# A nanobody against General stress protein 26

A loop tryptophan marks this site on General stress protein 26, from Bacillaceae, beside a hydrophobic stretch of strands bordered by charged residues.

Target sequence: MMSTDLKSKITAMFSDHHIGTLATIRRDRPYSRFMLFFHEELTLFCATNEHTHKIEDIKTNPHVHILLGMEGGSWSSPYVEIEAEASFENNNDYKQKFWNEKLSEWIKSPDDPNYLLLKLTPTTIRYFEKAGAAAEVWEG

Starting nanobody: EVQLVESGGGLVQPGRSLTLSCAASGFTIGNNFLGWYRQAPGKQRELVAAILGGFTHYADSVKGRFTISRDNAKNSIYLQMNSLRPEDTALYYCAAFRDDRETSYWGQGTQVTVSS

Modelled complex:
Amino acid sequence: MMSTDLKSKITAMFSDHHIGTLATIRRDRPYSRFMLFFHEELTLFCATNEHTHKIEDIKTNPHVHILLGMEGGSWSSPYVEIEAEASFENNNDYKQKFWNEKLSEWIKSPDDPNYLLLKLTPTTIRYFEKAGAAAEVWEG
Amino acid sequence: EVQLVESGGGLVQPGRSLTLSCAASGFTIGNNFLGWYRQAPGKQRELVAAILGGFTHYADSVKGRFTISRDNAKNSIYLQMNSLRPEDTALYYCAAFRDDRETSYWGQGTQVTVSS
């Protein structure tokens, strides 16, 4: 049974930080970019546009890495490192759930034909109270 | 060619305000991660504020005092800095991270000095 304290810390991070980094693999090399993240339990989701390089990366290799809580190197604040498997969520209920007006600059509505929802299923989550702290580890 | 040009820095007294501007050319800022970073002498560069879509994030040290904003019509990003403190003294950089190119761009920086 996962510690209630650790799950709560991770869930708080997911609720408090929507901007993070997503790393993908392209021809054996890592590439990363900032993304908006949403969650349900410990599962993460990204609303994105299907016409980007990261979509092709994920189709070829679904192993991804996510960093939340260190959007620019705050060494004293908590952060999480997440190893995950990426897939495409086609369920319209989830696309409706995670769309909001803050996304309207690039996804005009939940029915936008370019709207693609990534589902990110964690395999390992490492929680750090601050840079240099020992990790508290969750395994999926 | 992509350029980011900061302006609005200067010498101000503690407790006063400044507005930094960052004009972008060669790309449209709209859907990109946009951030203000700062580097004080002898310190590592740190994120001050970020905006992606309608979501913002602030370093704890500036929450409640600084506000990042974006004006897509002017292709510009701003940092409103209120209640400035001597520890806010730094070279402030504007940065953009373009997902469509998976590349980052940085301005040359504008100096902010908070001193009596």

Every structure and binding effect here was computed, not measured. Numbering is sequential along each chain and follows no antibody scheme. Each design was made from the current lead, initially the starting nanobody.

## CDR3 and the hydrophobic strands

The first design swapped D to S at position 99 and E to T at position 102, in CDR3. D99 had formed salt bridges with target R33 and K54, and E102 with target R26 and R33. Judged against the current lead, the predicted hold was neither firmer nor looser. S99 only grazed target R33, and T102 made no lasting contact. Relieving repulsion between E102 and nearby target D57 may have offset the lost bridges.

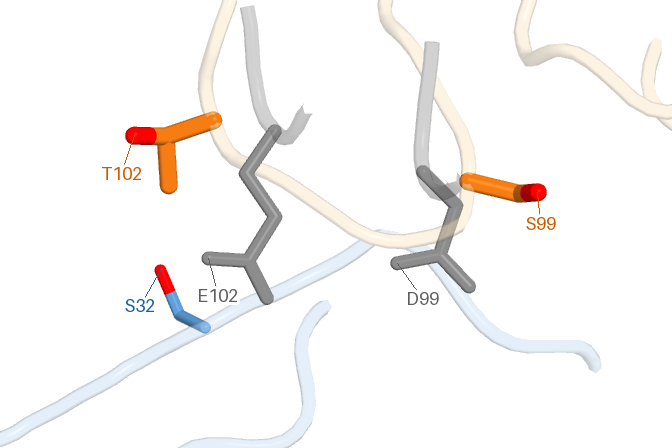
D to S at 99 and E to T at 102 near target S32, with the old binder overlaid on the new pose, old side chains gray, new ones orange and target residues blue. Only one of the repeated predictions is pictured each time, with dashes for its possible hydrogen bonds; some don't hold up in repeat predictions, and the text doesn't count them.

Next came L to V at position 52, in CDR2, where leucine lay against target I19, F34, M35, L36 and W106. The modelled complex bound less tightly. No reliable pose emerged, but valine may have been too short to span this patch.

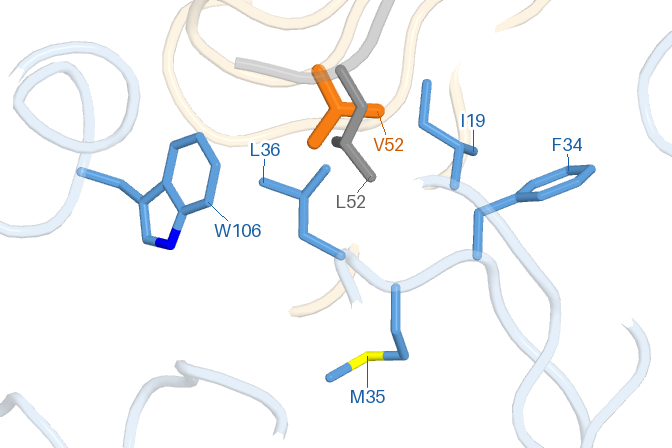
L to V at 52, with target I19, F34, M35, L36 and W106.

Another design paired F to I at position 55 with F to Y at position 97. F55 had touched target H18, I19, L36, F38 and K102, while F97 rested on target F34. Predicted binding stayed about the same, and neither swap was kept. Y97 hydrogen-bonded to the target's S32 backbone, but I55 lost target I19 and F38, and binder G54 lost its backbone bond. Gains and losses perhaps cancelled.

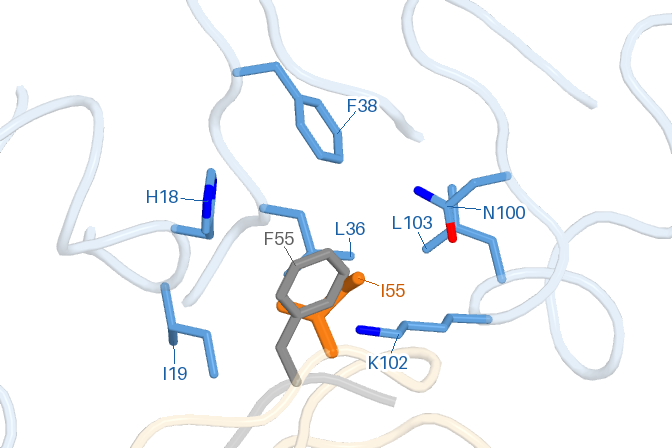
F to I at 55, with target H18, I19, L36, F38, K102 and L103.

N to F at position 31 came with G to D at position 54. N31 had leaned on target W106, and G54 had bonded backbone to backbone with target K102. The effect was a looser computed hold. Without a trustworthy pose, neither swap could be singled out.

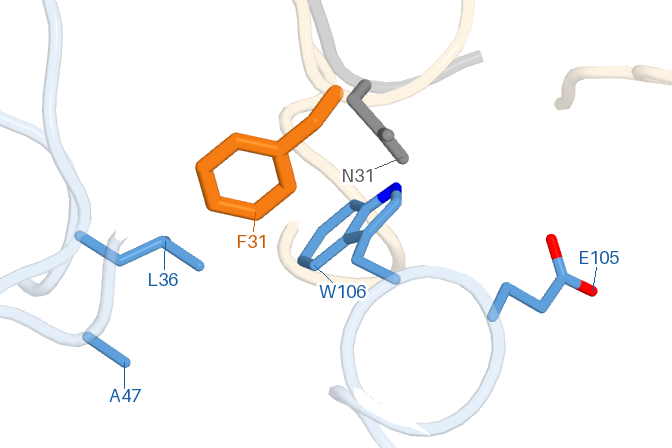
N to F at 31, with target L36, E105 and W106.

L to V at position 52 returned alongside F to I at position 97, replacing two residues that met target F34. Following these swaps, predicted binding was greatly reduced. The pose was uncertain, but the drop exceeded that for V52 alone, suggesting that the ring at 97 mattered.

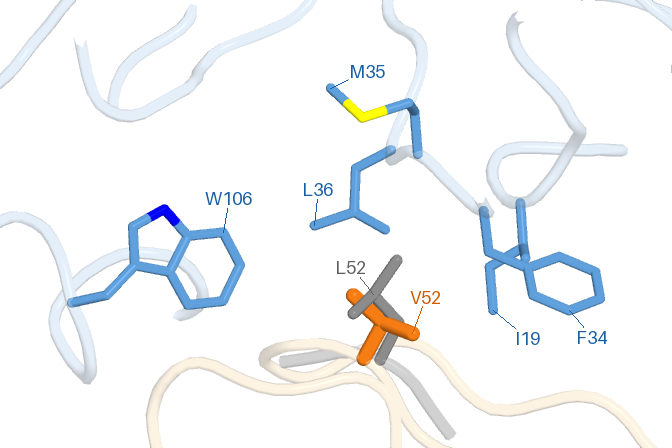
L to V at 52, with target I19, F34, M35, L36 and W106.

## CDR1 and CDR2 around target I19

The next swap was F to Y at position 33, a CDR1 residue resting on target I19 and F34. Against the current lead, the modelled hold was firmer, and Y33 was carried forward. It kept both contacts, while binder E102 gained one with target Y31. The hydroxyl showed no hydrogen bond, so the contacts did not fully explain the gain.

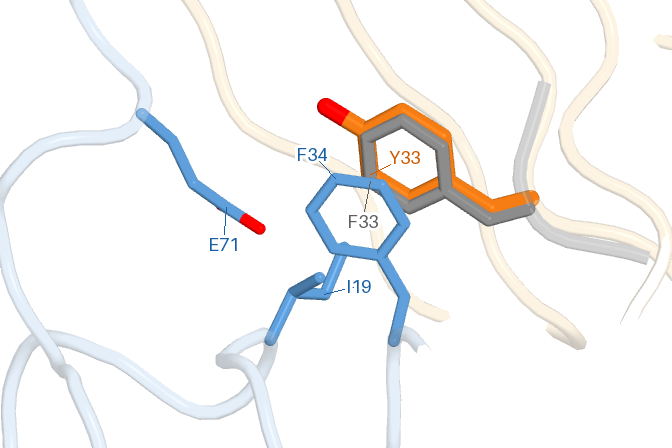
F to Y at 33, with target I19, F34 and E71.

G to K at position 30 was combined with F to Y at position 55. G30 had only brushed target E105, while F55 lay between the target's strands and its K102. The complex was predicted to bind more tightly, and this became the current lead. Y55 kept the ring's contacts and added a hydrogen bond to target N100. K30 settled against target E105, to which the binder's N31 backbone now bonded. Either the hydroxyl or the complementary charge could have helped.

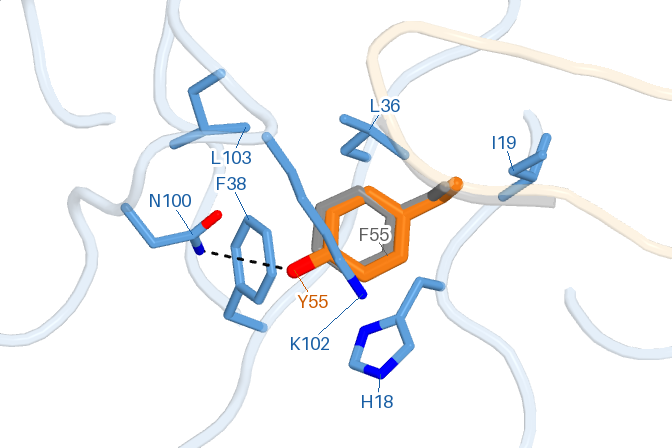
F to Y at 55, with target H18, I19, L36, F38, N100 and K102.

Y to V at position 33 and L to F at position 52 altered two residues sharing target I19 and F34. Computed binding deteriorated sharply. V33 no longer reached target I19, and F52 lost target F34, so the larger residue apparently could not compensate for the smaller.

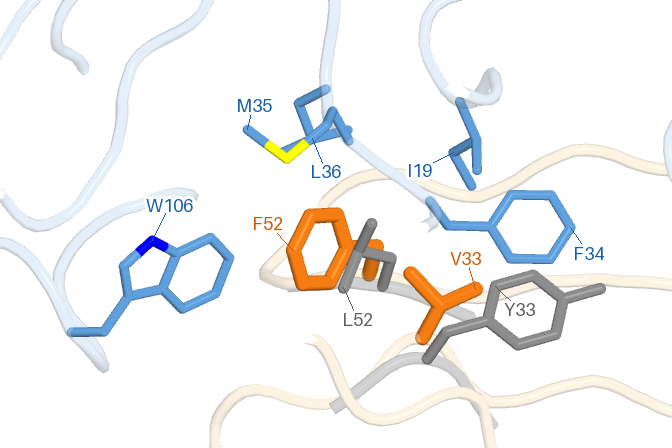
Y to V at 33 and L to F at 52, with target I19, F34, M35, L36 and W106.

Then came H to E at position 57, where histidine had rested against target E71. The predicted hold tightened, and E57 joined the current lead. It hydrogen-bonded to target H17 and the H18 backbone and touched I19, while binder D60 regained a bond to target S77. The carboxylate probably suited the hydrogen-bond donors of this histidine loop.

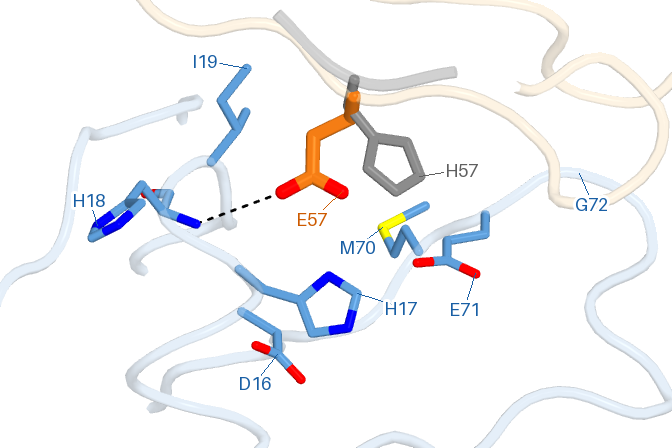
H to E at 57, with target H17, H18, I19 and E71.

## The charged borders

N to G at position 31 accompanied R to D at position 98. N31 had touched target W106, whereas R98 had no consistent partner. Following these swaps, modelled binding was enhanced, and both were kept. The G31 backbone bonded to target E105, D98 remained unengaged, and binder E102 reached target H53. Glycine's flexibility or the altered charge of CDR3 may have contributed, but they were not tested separately.

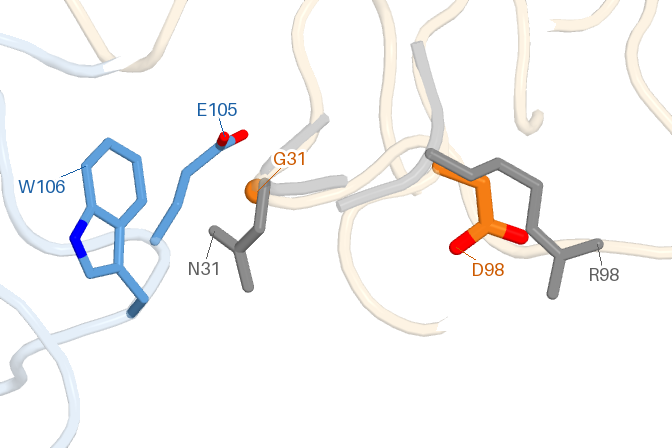
N to G at 31 and R to D at 98, with target E105 and W106.

E to L at position 102 replaced the glutamate that bridged target R26 and R33 and touched H53. Compared with the current lead, the predicted hold was looser. L102 met only target Y31. Leucine probably suited this basic patch poorly, although the earlier tolerance of T102 alongside S99 suggested that the bridges were not always essential.

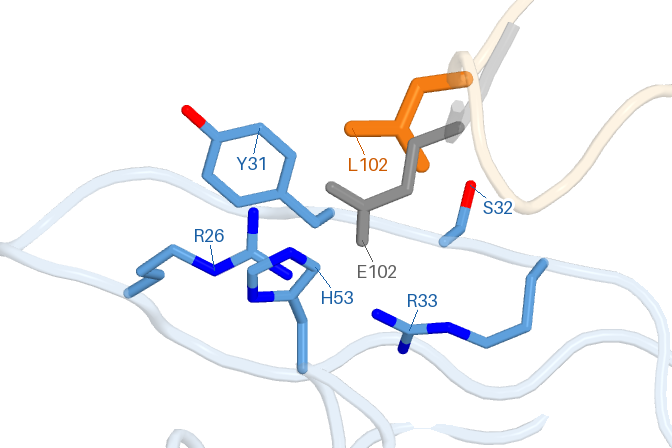
E to L at 102, with target R26, Y31, R33 and H53.

## The rings over target F34

Y to V at position 33 was then tried alone, at the ring covering target I19 and F34. The computed complex bound far less tightly. V33 retained only target F34, binder L52 lost that same residue, and binder F97 lost target R33. The tyrosine therefore seemed to support its neighbours' packing too.

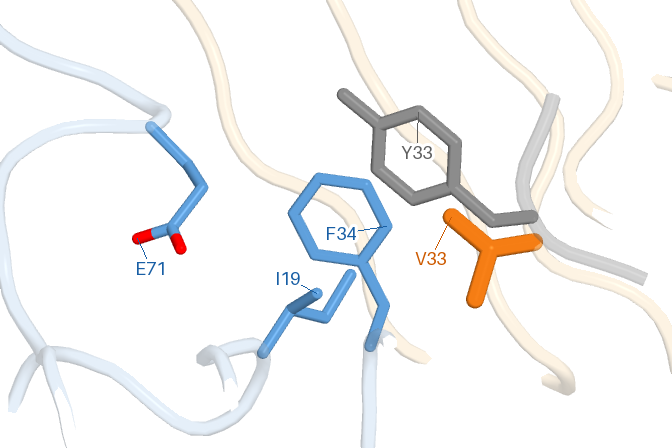
Y to V at 33, with target I19, F34 and E71.

Y to L at position 33 came with F to D at position 97, where the old rings touched target I19 and F34, and R33 and F34, respectively. Predicted binding deteriorated greatly. L33 kept both partners, D97 kept only F34, and binder E102 lost its bridge to target R33. A carboxylate against phenylalanine was plausibly costly, though losing the tyrosine may have mattered as well.

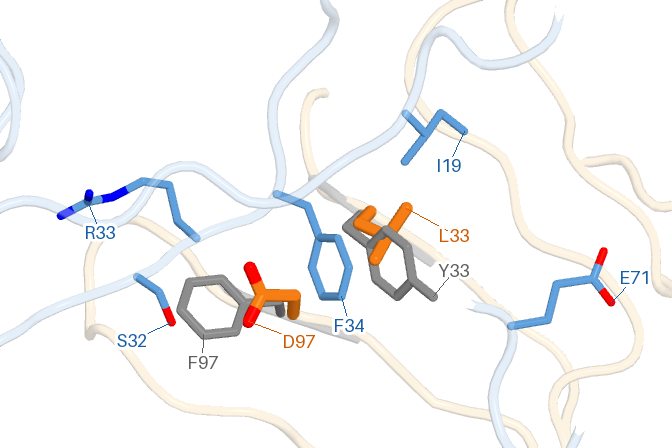
Y to L at 33 and F to D at 97, with target I19, R33 and F34.

## The CDR2 glycines

G to Y at position 54 was paired with A to S at position 59. G54 had made the backbone bond to target K102, and A59 had skimmed target G72. The modelled hold was neither tighter nor looser, so the current lead stood. Y54 lay against target K102, perhaps trading the bond for packing, while S59 grazed target G73.

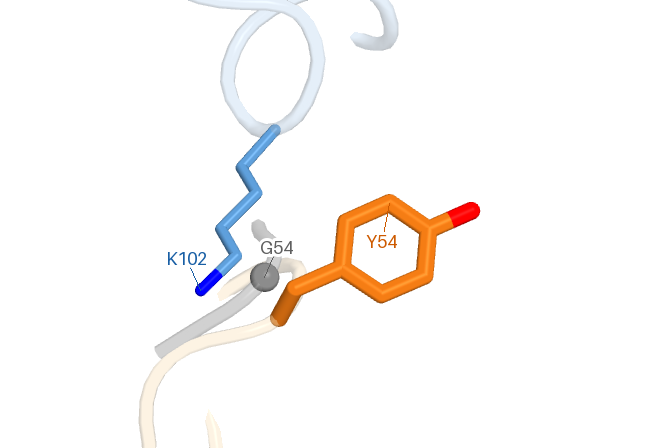
G to Y at 54, with target K102.

Y to F at position 33 was combined with G to A at position 53. Y33 had covered target I19 and F34, and G53 had lightly touched target K102, E105 and W106. Following these swaps, predicted binding was reduced. F33 kept both contacts, and A53 pressed on target W106. Phenylalanine had already fared worse than tyrosine, so alanine's share was unclear.

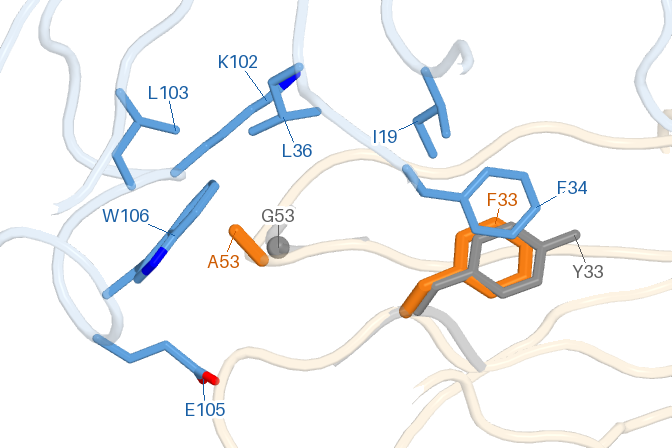
Y to F at 33 and G to A at 53, with target I19, F34 and W106.

G to H at position 53 changed only that glycine beside target K102, E105 and W106. Judged against the current lead, the computed hold was looser. The histidine reached target L36, L103 and W106, but binder G31 and G54 lost their backbone bonds, and L52 lost target W106. Its bulk probably displaced the neighbouring loops.

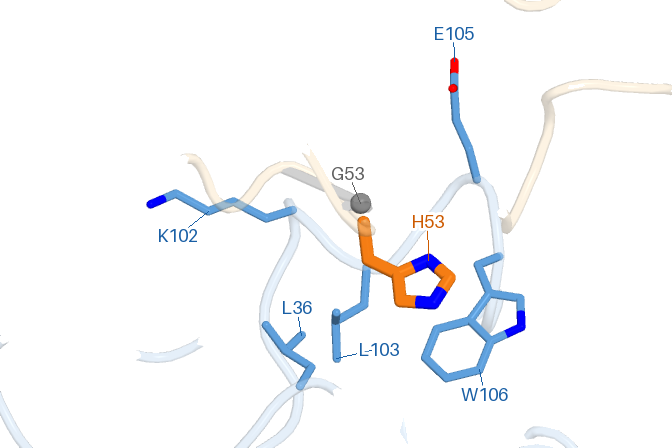
G to H at 53, with target L36, K102, L103, E105 and W106.

## The whole interface

The best design carried K30, G31, Y33, Y55, E57 and D98, and was predicted to bind far better than the start, with a confidently modelled interface.

Final sequence: EVQLVESGGGLVQPGRSLTLSCAASGFTIKGNYLGWYRQAPGKQRELVAAILGGYTEYADSVKGRFTISRDNAKNSIYLQMNSLRPEDTALYYCAAFDDDRETSYWGQGTQVTVSS

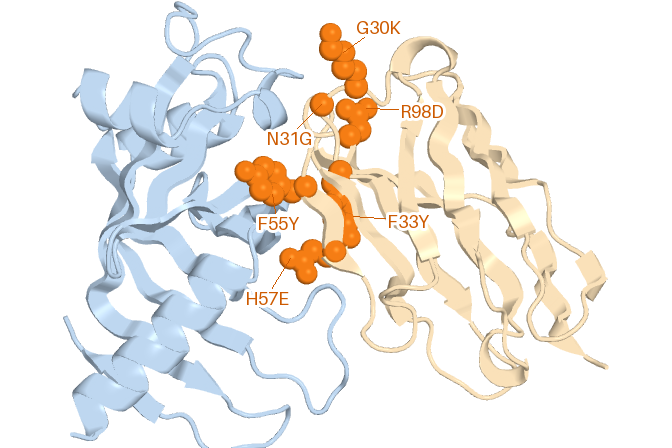
The final complex, with the target pale blue, the binder pale orange and side chains differing from the start as orange spheres.

Over the target's hydrophobic strands, the predictions favored tyrosine at binder position 33, leucine at 52 and an aromatic ring at 97. Around that core they favored polar partners: tyrosine at 55 for target N100, glutamate at 57 for target H17, and glutamate over leucine at 102 for the target's arginines. Binder K30 and G31 suited the edge at target E105, although they, like Y55 and D98, were supported only by paired swaps.

Position 54 tolerated tyrosine, whereas 53 appeared best left as glycine. The predictions argued against valine at 33 or 52, bulk at 53 and, less certainly, giving up the ring at 97.